Target, a winged helix-turn-helix transcriptional regulator from an Armatimonadota bacterium (possibly a single domain of it): MNTETVERVASLFGALSNPTRILIVREIIKEPLNVTAVTERLQIGQSSASQHLAVLERVGLIKVTRSGTSRIYEVRGPRVAKMVDTAEEFCIVHGLRGVPDATEMPEDV

Starting binder, a nanobody (VHH) of 113 residues: QVQLQESGGGLVQPGGSLRLSCAASGTIIKYNFMGWYRQAPGKERELVASIGFTGIIYYAESVEGRFTISRDNVKNTLYLQMNSLKPEDTAMYYCRDFRSGSWGQGTQVTVSS

Backbone model:
């Protein structure tokens, strides 16, 4: 793996190192969403949702398209869903622990 | 509220088959990581099989080749087909939704002559 690819992969995982962004991706895997739908499903502020979506778009996990006056976000491709699903399987099968208490650090909501 | 209802357990002879069902409400299992666990008397609950939302499947070594996990997204129901059952498979079987962390109440499987 060359240096450019290593840096790209590290950036991709950096975008997924946030629980809220993982949940946003999981919702967008179900169907393309605009910012309002993301705020409703995640119960977060619009400014927070927009910032998370920008992080995910910048690394290429999601893409944005215009539909009328709305911006619609969707996963870049089916491999995004596979990546998240594989990570979840790994944690479940190997008993890896997530965050011990979900109420400890609500930073980006 | 997520609710999981297992069924299909019972008494069966060695070599027999059973199909367990887990009817879910309050969640759409198509989008969830789902699993079957079992607990024999005096033992800890163990993961038997799991299915991810893209269709990736795991089986415990002790059941691979004999058990098949599947789901019906229309009925919102998870299944475990258990073939070539052995006395060692005797346990309470539980469905789990990993999104909510919810468990069903369990269904007893007893393999005895």

The site was a largely helical surface. It combined basic target residues (Arg26, Lys30, Lys82), acidic ones (Glu27, Asp85, Glu88, Glu89) and nonpolar ones (Ile29, Ala81, Val84, Ile92, Val93). The nanobody met it with Tyr31 and Phe33 from CDR1, with Phe53, Thr54, Ile56 and Tyr58 from CDR2, and with Phe98 and Arg99 from CDR3. Residues are numbered sequentially along each chain, not by an antibody scheme.

Nothing was measured: every structure and every effect on binding was predicted by a model. Each variant was made from the running best, initially the starting binder, and compared with it.

## Variant 1: Ile56His

For Ile56His, the predicted binding verdict was unfavorable. The binder's Ile56 had rested against the target's Lys82, Asp85, Thr86 and Glu89, and with histidine the model found no reliable placement for the nanobody. Although these neighbors are polar, their side chains contain carbon that an aliphatic group can cover, and a polar ring may have done this less well. Isoleucine stayed.

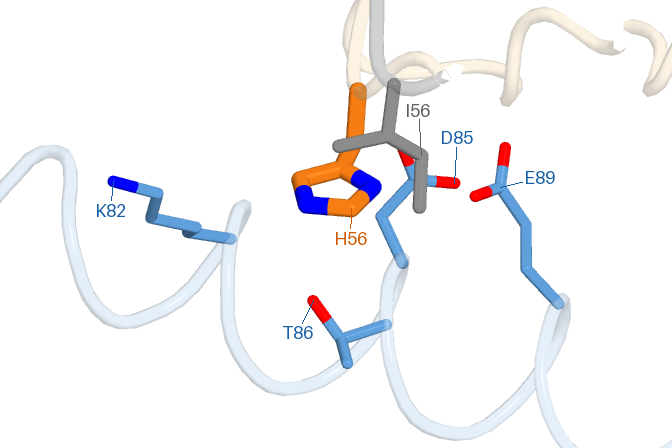
Ile56His beside target Lys82, Asp85, Thr86 and Glu89, with the old side chain gray, the new one orange and the target's residues blue. These views use one predicted model apiece and draw its polar contacts as dashes; only those that persist from model to model count as bonds in the text.

## Variant 2: Phe98Leu

Introducing Phe98Leu gave looser predicted binding. Phe98 in CDR3 had lain against the target's Ile92, whereas the leucine variant had no dependable bound arrangement. Leucine kept the hydrophobic character but gave up the flat ring, which suggested that shape mattered here. The edit was dropped.

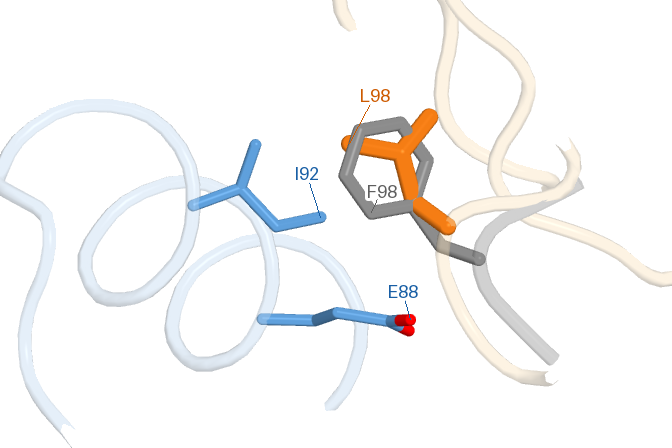
Phe98Leu near target Glu88 and Ile92, with the variant laid onto the earlier design's pose.

## Variant 3: Ile56Leu

The Ile56Leu variant probably bound more strongly, according to the model. Leucine kept contact with the target's Asp85, Thr86 and Glu89 but no longer reached Lys82, so added contacts did not explain the gain. Moving the branch one carbon farther from the backbone may have let the same volume sit more comfortably against the helix. This became the running best.

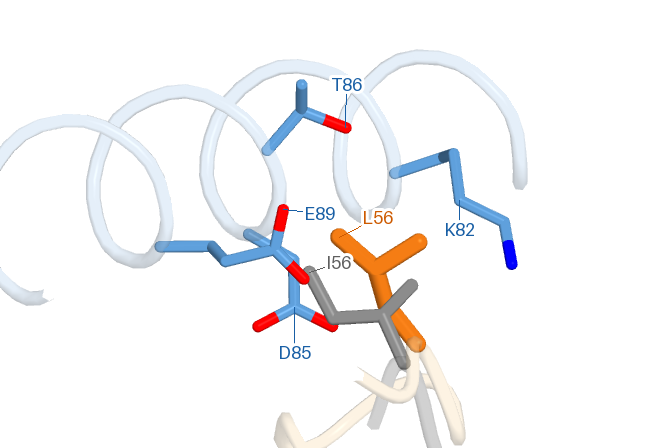
Ile56Leu beside target Lys82, Asp85, Thr86 and Glu89.

## Variant 4: Tyr58Gln

The Tyr58Gln variant's predicted grip on the target was far looser than before. In the running best, Tyr58 of CDR2 covered the target's Glu89 and Val93; with glutamine, the docking became uncertain. A flexible amide was presumably a poor substitute for a broad ring over the nonpolar valine. Tyrosine was retained.

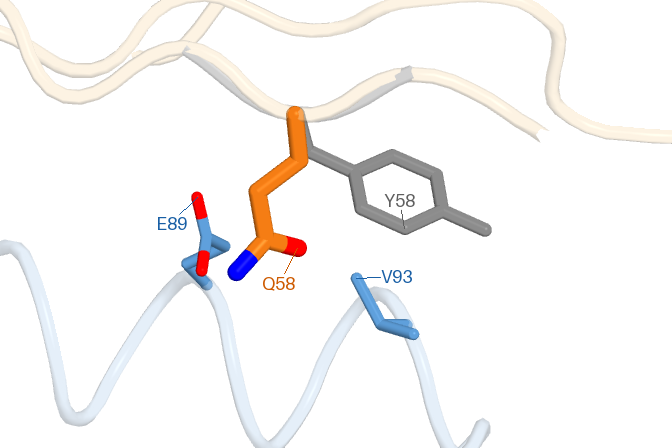
Tyr58Gln near target Glu89 and Val93, with the variant laid onto the earlier design's pose.

## Variant 5: Phe33Pro

With Phe33Pro, the computed verdict on binding was neutral. The CDR1 phenylalanine had pressed against the target's Glu88, Glu89 and Ile92, while proline only grazed Glu88 and Ile92. Elsewhere, the binder's Phe53 lost contact with target Arg26, and the binder's Arg99 came close to that same positively charged residue. Since these changes cost little overall, the ring at 33 appeared dispensable. The running best was unchanged.

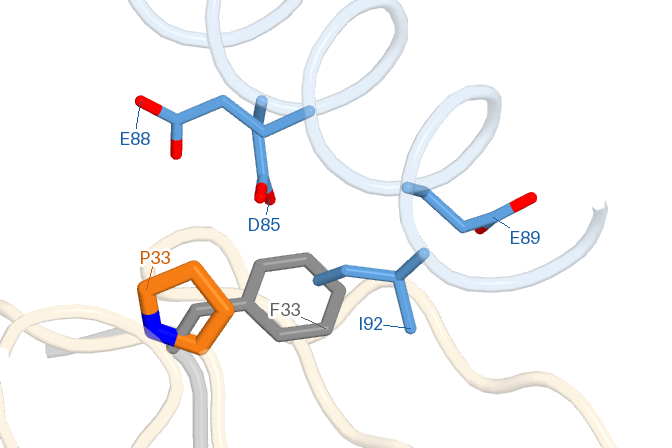
Phe33Pro beside target Asp85, Glu88, Glu89 and Ile92.

## Variant 6: Phe53Ser

When Phe53Ser was introduced, predicted binding held about steady. The binder's Phe53 had nestled among the target's Arg26, Ile29, Ala81, Val84 and Asp85. Serine gave up that packing, but kept the backbone hydrogen bond to Asp85 and made new hydrogen bonds to Arg26 and Asp85. The binder's Phe33 also gained contact with Asp85, while its Thr54 lost a hydrogen bond to target Lys82. Polar bonding seemed to have compensated for the lost nonpolar surface, but with no clear gain the edit was not kept.

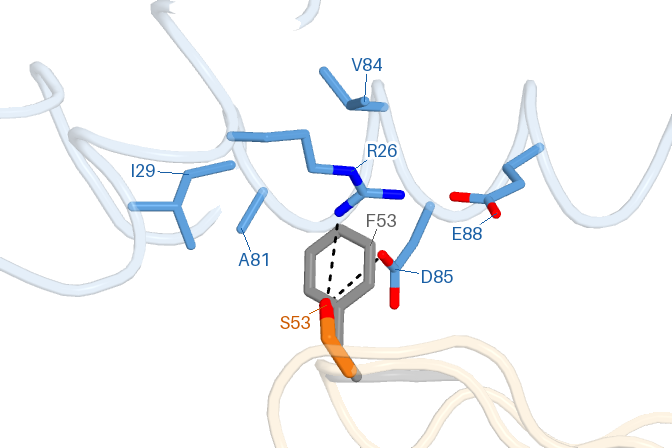
Phe53Ser among target Arg26, Ile29, Ala81, Val84, Asp85 and Glu88.

## Variant 7: Phe98Tyr

The Phe98Tyr variant was expected to bind about as strongly as the running best. Tyrosine met the target's Ile92 as phenylalanine had, and its hydroxyl found no partner on the target. The hydrogen bond from binder Thr54 to target Lys82 was again lost. The shared six-membered ring was probably what counted, and phenylalanine stayed.

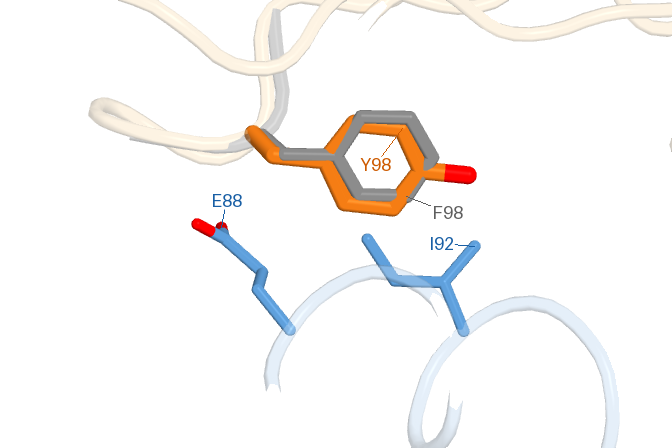
Phe98Tyr near target Glu88 and Ile92, with the old binder laid onto the new pose.

## Variant 8: Phe53Ile

With Phe53Ile, the modelled grip was much looser than before. The ring's contacts, from target Arg26 and Ile29 across to Asp85, gave way to a complex that could not be placed with confidence. Since serine had been tolerated, loss of the ring alone could not explain this. Isoleucine, bulky next to the backbone, may have crowded the hydrogen bond to Asp85 while offering no polar group in return. It was discarded.

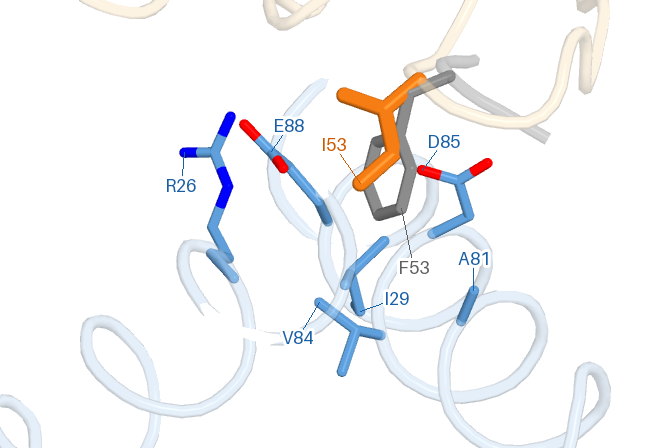
Phe53Ile among target Arg26, Ile29, Ala81, Val84, Asp85 and Glu88.

## Variant 9: Phe53Leu

The predicted verdict on Phe53Leu was unfavorable. Leucine also left the binding geometry unresolved, although the penalty was smaller than with isoleucine. Position 53 apparently accepted either a flat ring reaching the target's Ile29 and Val84 or a small hydroxyl bridging Arg26 and Asp85, and a branched aliphatic group supplied neither. Phenylalanine remained.

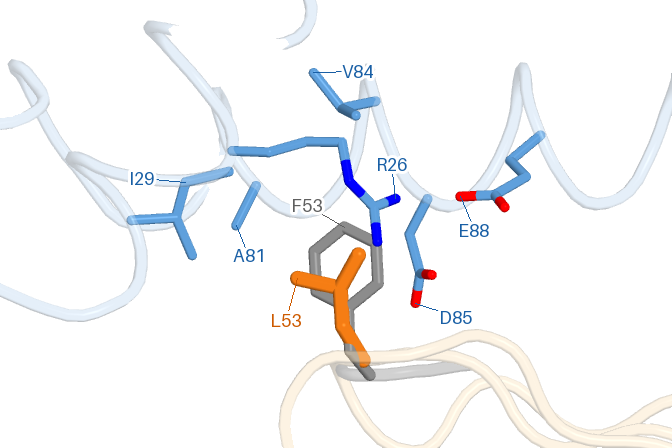
Phe53Leu among target Arg26, Ile29, Ala81, Val84, Asp85 and Glu88.

## Variant 10: Gly52Lys

Introducing Gly52Lys led to far looser computed binding. Gly52 in CDR2 had only brushed the target's Asp85, and the lysine variant adopted no convincing position. A positive charge might have seemed suited to this acidic helix, but there was probably no room for a long side chain, or the loop needed glycine's backbone freedom. Glycine was kept.

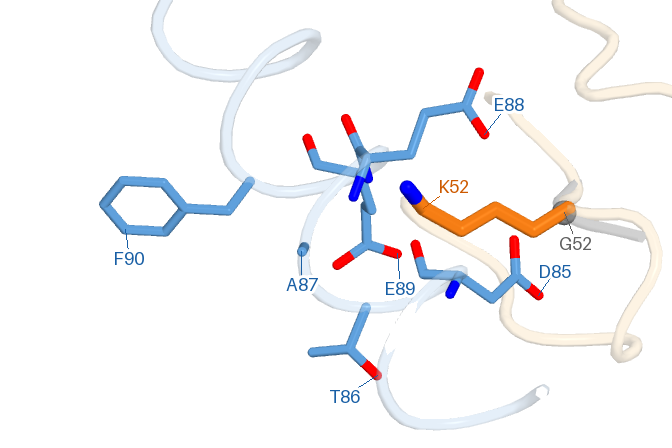
Gly52Lys near the target stretch from Asp85 to Phe90, with the variant laid onto the earlier design's pose.

## Variant 11: Phe98Trp

The Phe98Trp variant was predicted to bind much less strongly. Where phenylalanine had met the target's Ile92, tryptophan yielded no trustworthy complex. With leucine unfavorable and tyrosine tolerated, the likely requirement was a single aromatic ring, the fused rings being too wide. The edit was rejected.

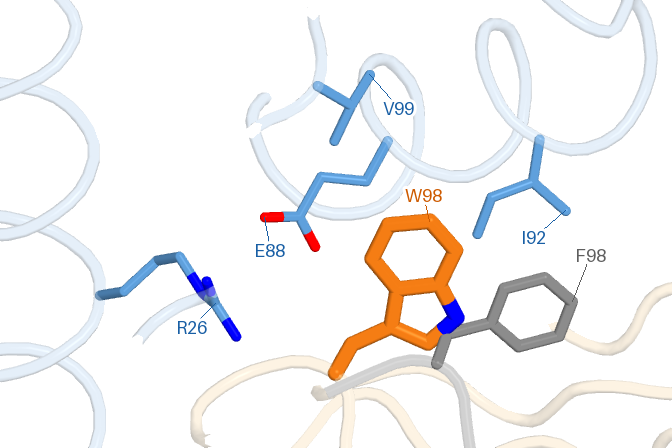
Phe98Trp near target Arg26, Glu88, Ile92 and Val99.

## Variant 12: Arg99Trp

The Arg99Trp variant's computed grip was tighter than before. The binder's Arg99 had formed a salt bridge with target Glu27, but had also sat near the like charge of Lys30. Tryptophan gave up both and lay against the target's Arg26. The nanobody shifted, and its Phe53 lost contact with Arg26. Relief of repulsion, together with the affinity of aromatic rings for arginine, plausibly outweighed the salt bridge. The running best now carried Ile56Leu/Arg99Trp.

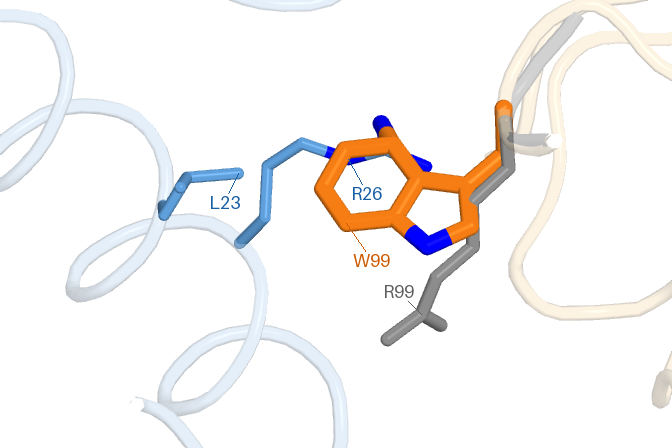
Arg99Trp near target Leu23 and Arg26, with the old binder laid onto the new pose.

## Variant 13: Phe33Pro

For Phe33Pro on this new background, the predicted verdict was favorable. Phe33 had been touching the target's Asp85, Glu88, Glu89 and Ile92, of which proline kept only Ile92. The nanobody moved again, and its Phe53 regained target Arg26 and added Glu88. The smaller residue may have let CDR2 settle more closely.

The same edit had been neutral with arginine at binder position 99, so its value depended on Arg99Trp, perhaps because that arginine could no longer be brought up against Arg26. Proline was carried forward.

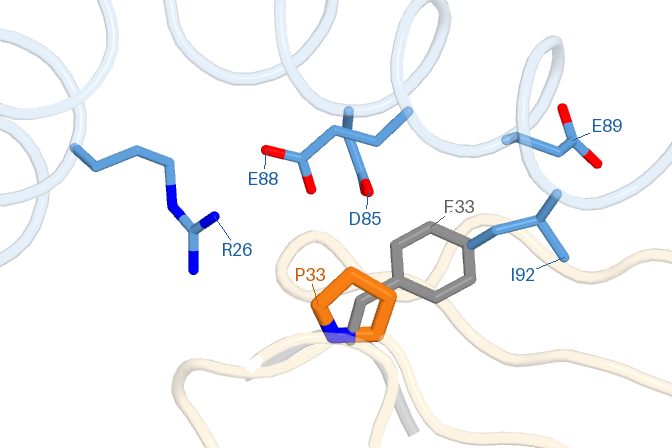
Phe33Pro near target Arg26, Asp85, Glu88, Glu89 and Ile92.

## Variant 14: Leu56Lys

Once Leu56Lys was introduced, modelled binding became far looser. Leucine had fitted against the target's Asp85, Thr86 and Glu89, and lysine produced no credible docking despite the nearby acids. As with histidine, a possible polar interaction apparently did not replace compact aliphatic packing. Leucine stayed.

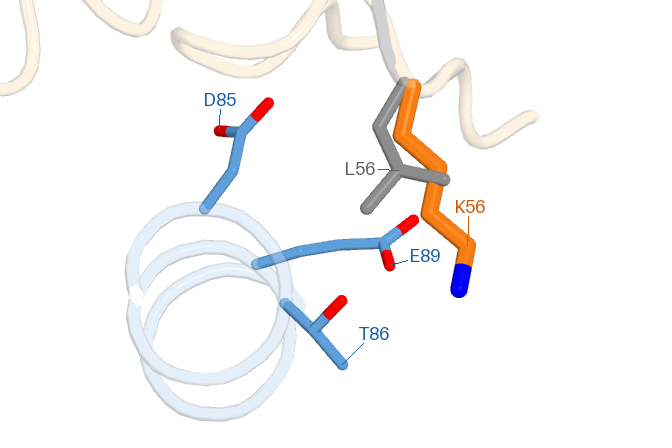
Leu56Lys near target Asp85, Thr86 and Glu89, with the variant laid onto the earlier design's pose.

## Variant 15: Tyr31Trp

By the model's estimate, the Tyr31Trp variant probably bound more strongly. Both CDR1 residues made a backbone hydrogen bond to the target's Arg26 and leaned on Lys30, so the contacts alone did not account for the difference. The larger ring may have covered more of the lysine's chain. Tryptophan joined the running best.

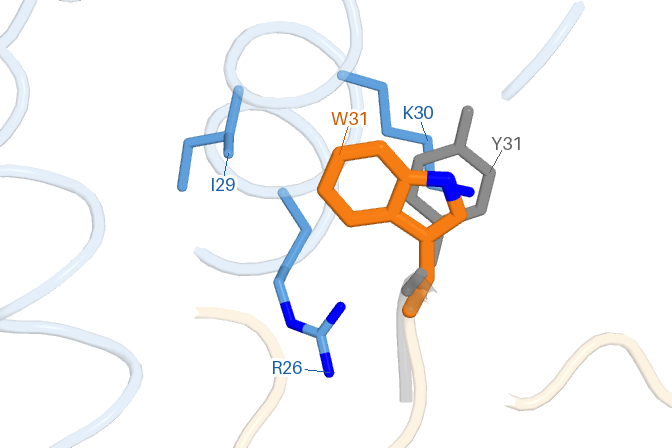
Tyr31Trp beside target Arg26, Ile29 and Lys30.

## Variant 16: Arg96Pro

The Arg96Pro variant's expected grip was looser than before. The binder's Arg96 had been near the target's Arg97, and proline removed this like-charge pairing without making any lasting contact of its own. The binder's Tyr58 also lost touch with target Glu89. Proline, which restricts the backbone and cannot donate a hydrogen bond, may have disturbed the base of CDR3 by more than the charge relief was worth. Arginine was retained.

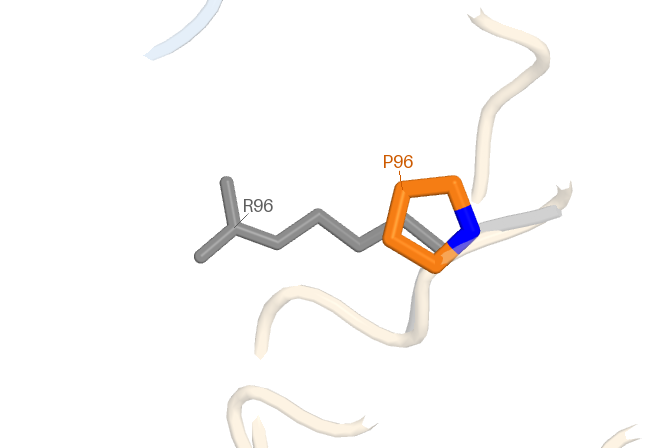
Arg96Pro, with the old binder laid onto the new pose and no target residue close enough to be drawn.

## Variant 17: Leu56Phe

For Leu56Phe, the predicted verdict was strongly unfavorable. Leucine's fit against the target's Asp85, Thr86 and Glu89 gave way to an ill-defined complex. Hydrophobicity was thus insufficient: taken with histidine and lysine, the result suggested room for a compact aliphatic group, but not for a ring or a long charged chain. The edit was dropped.

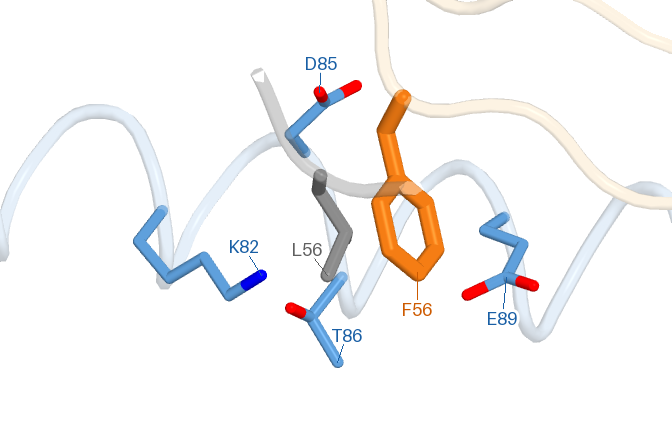
Leu56Phe beside target Lys82, Asp85, Thr86 and Glu89.

## The resulting design

The best design carried Tyr31Trp/Phe33Pro/Ile56Leu/Arg99Trp. It was predicted to bind far better than the starting nanobody, and its interface was modelled with confidence.

Final sequence: QVQLQESGGGLVQPGGSLRLSCAASGTIIKWNPMGWYRQAPGKERELVASIGFTGLIYYAESVEGRFTISRDNVKNTLYLQMNSLKPEDTAMYYCRDFWSGSWGQGTQVTVSS

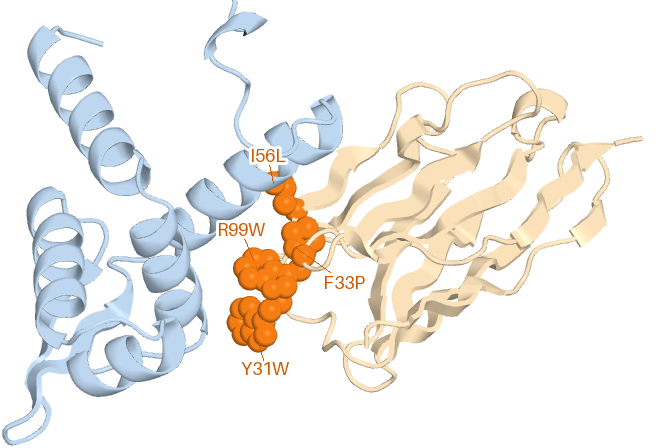
The whole final complex, with the target pale blue, the binder pale orange and the side chains that differ from the start shown as orange spheres.

## What the target wanted

The predictions favored a CDR2 held close to the target's Asp85, which took hydrogen bonds from the backbone of binder Phe53 and from the backbone and side chain of Thr54. Around this center they favored glycine at binder position 52, phenylalanine at 53 (with serine about equal where tested) and leucine at 56.

Over the target's Ile92 and Val93, they favored tyrosine at binder position 58 and a single aromatic ring at 98, with framework Leu47 also touching this patch. On the basic side they favored tryptophans, with binder Trp31 against target Lys30 and Trp99 against Leu23 and Arg26. Proline at 33 helped only once Trp99 was present.

The predictions argued against lysine at binder positions 52 and 56 despite the acidic neighbors, and against rings at 56, branched aliphatics at 53, glutamine at 58, leucine or tryptophan at 98, and proline at 96. Overall, they favored side chains of the right shape over those chosen for opposite charge, even on this highly charged surface.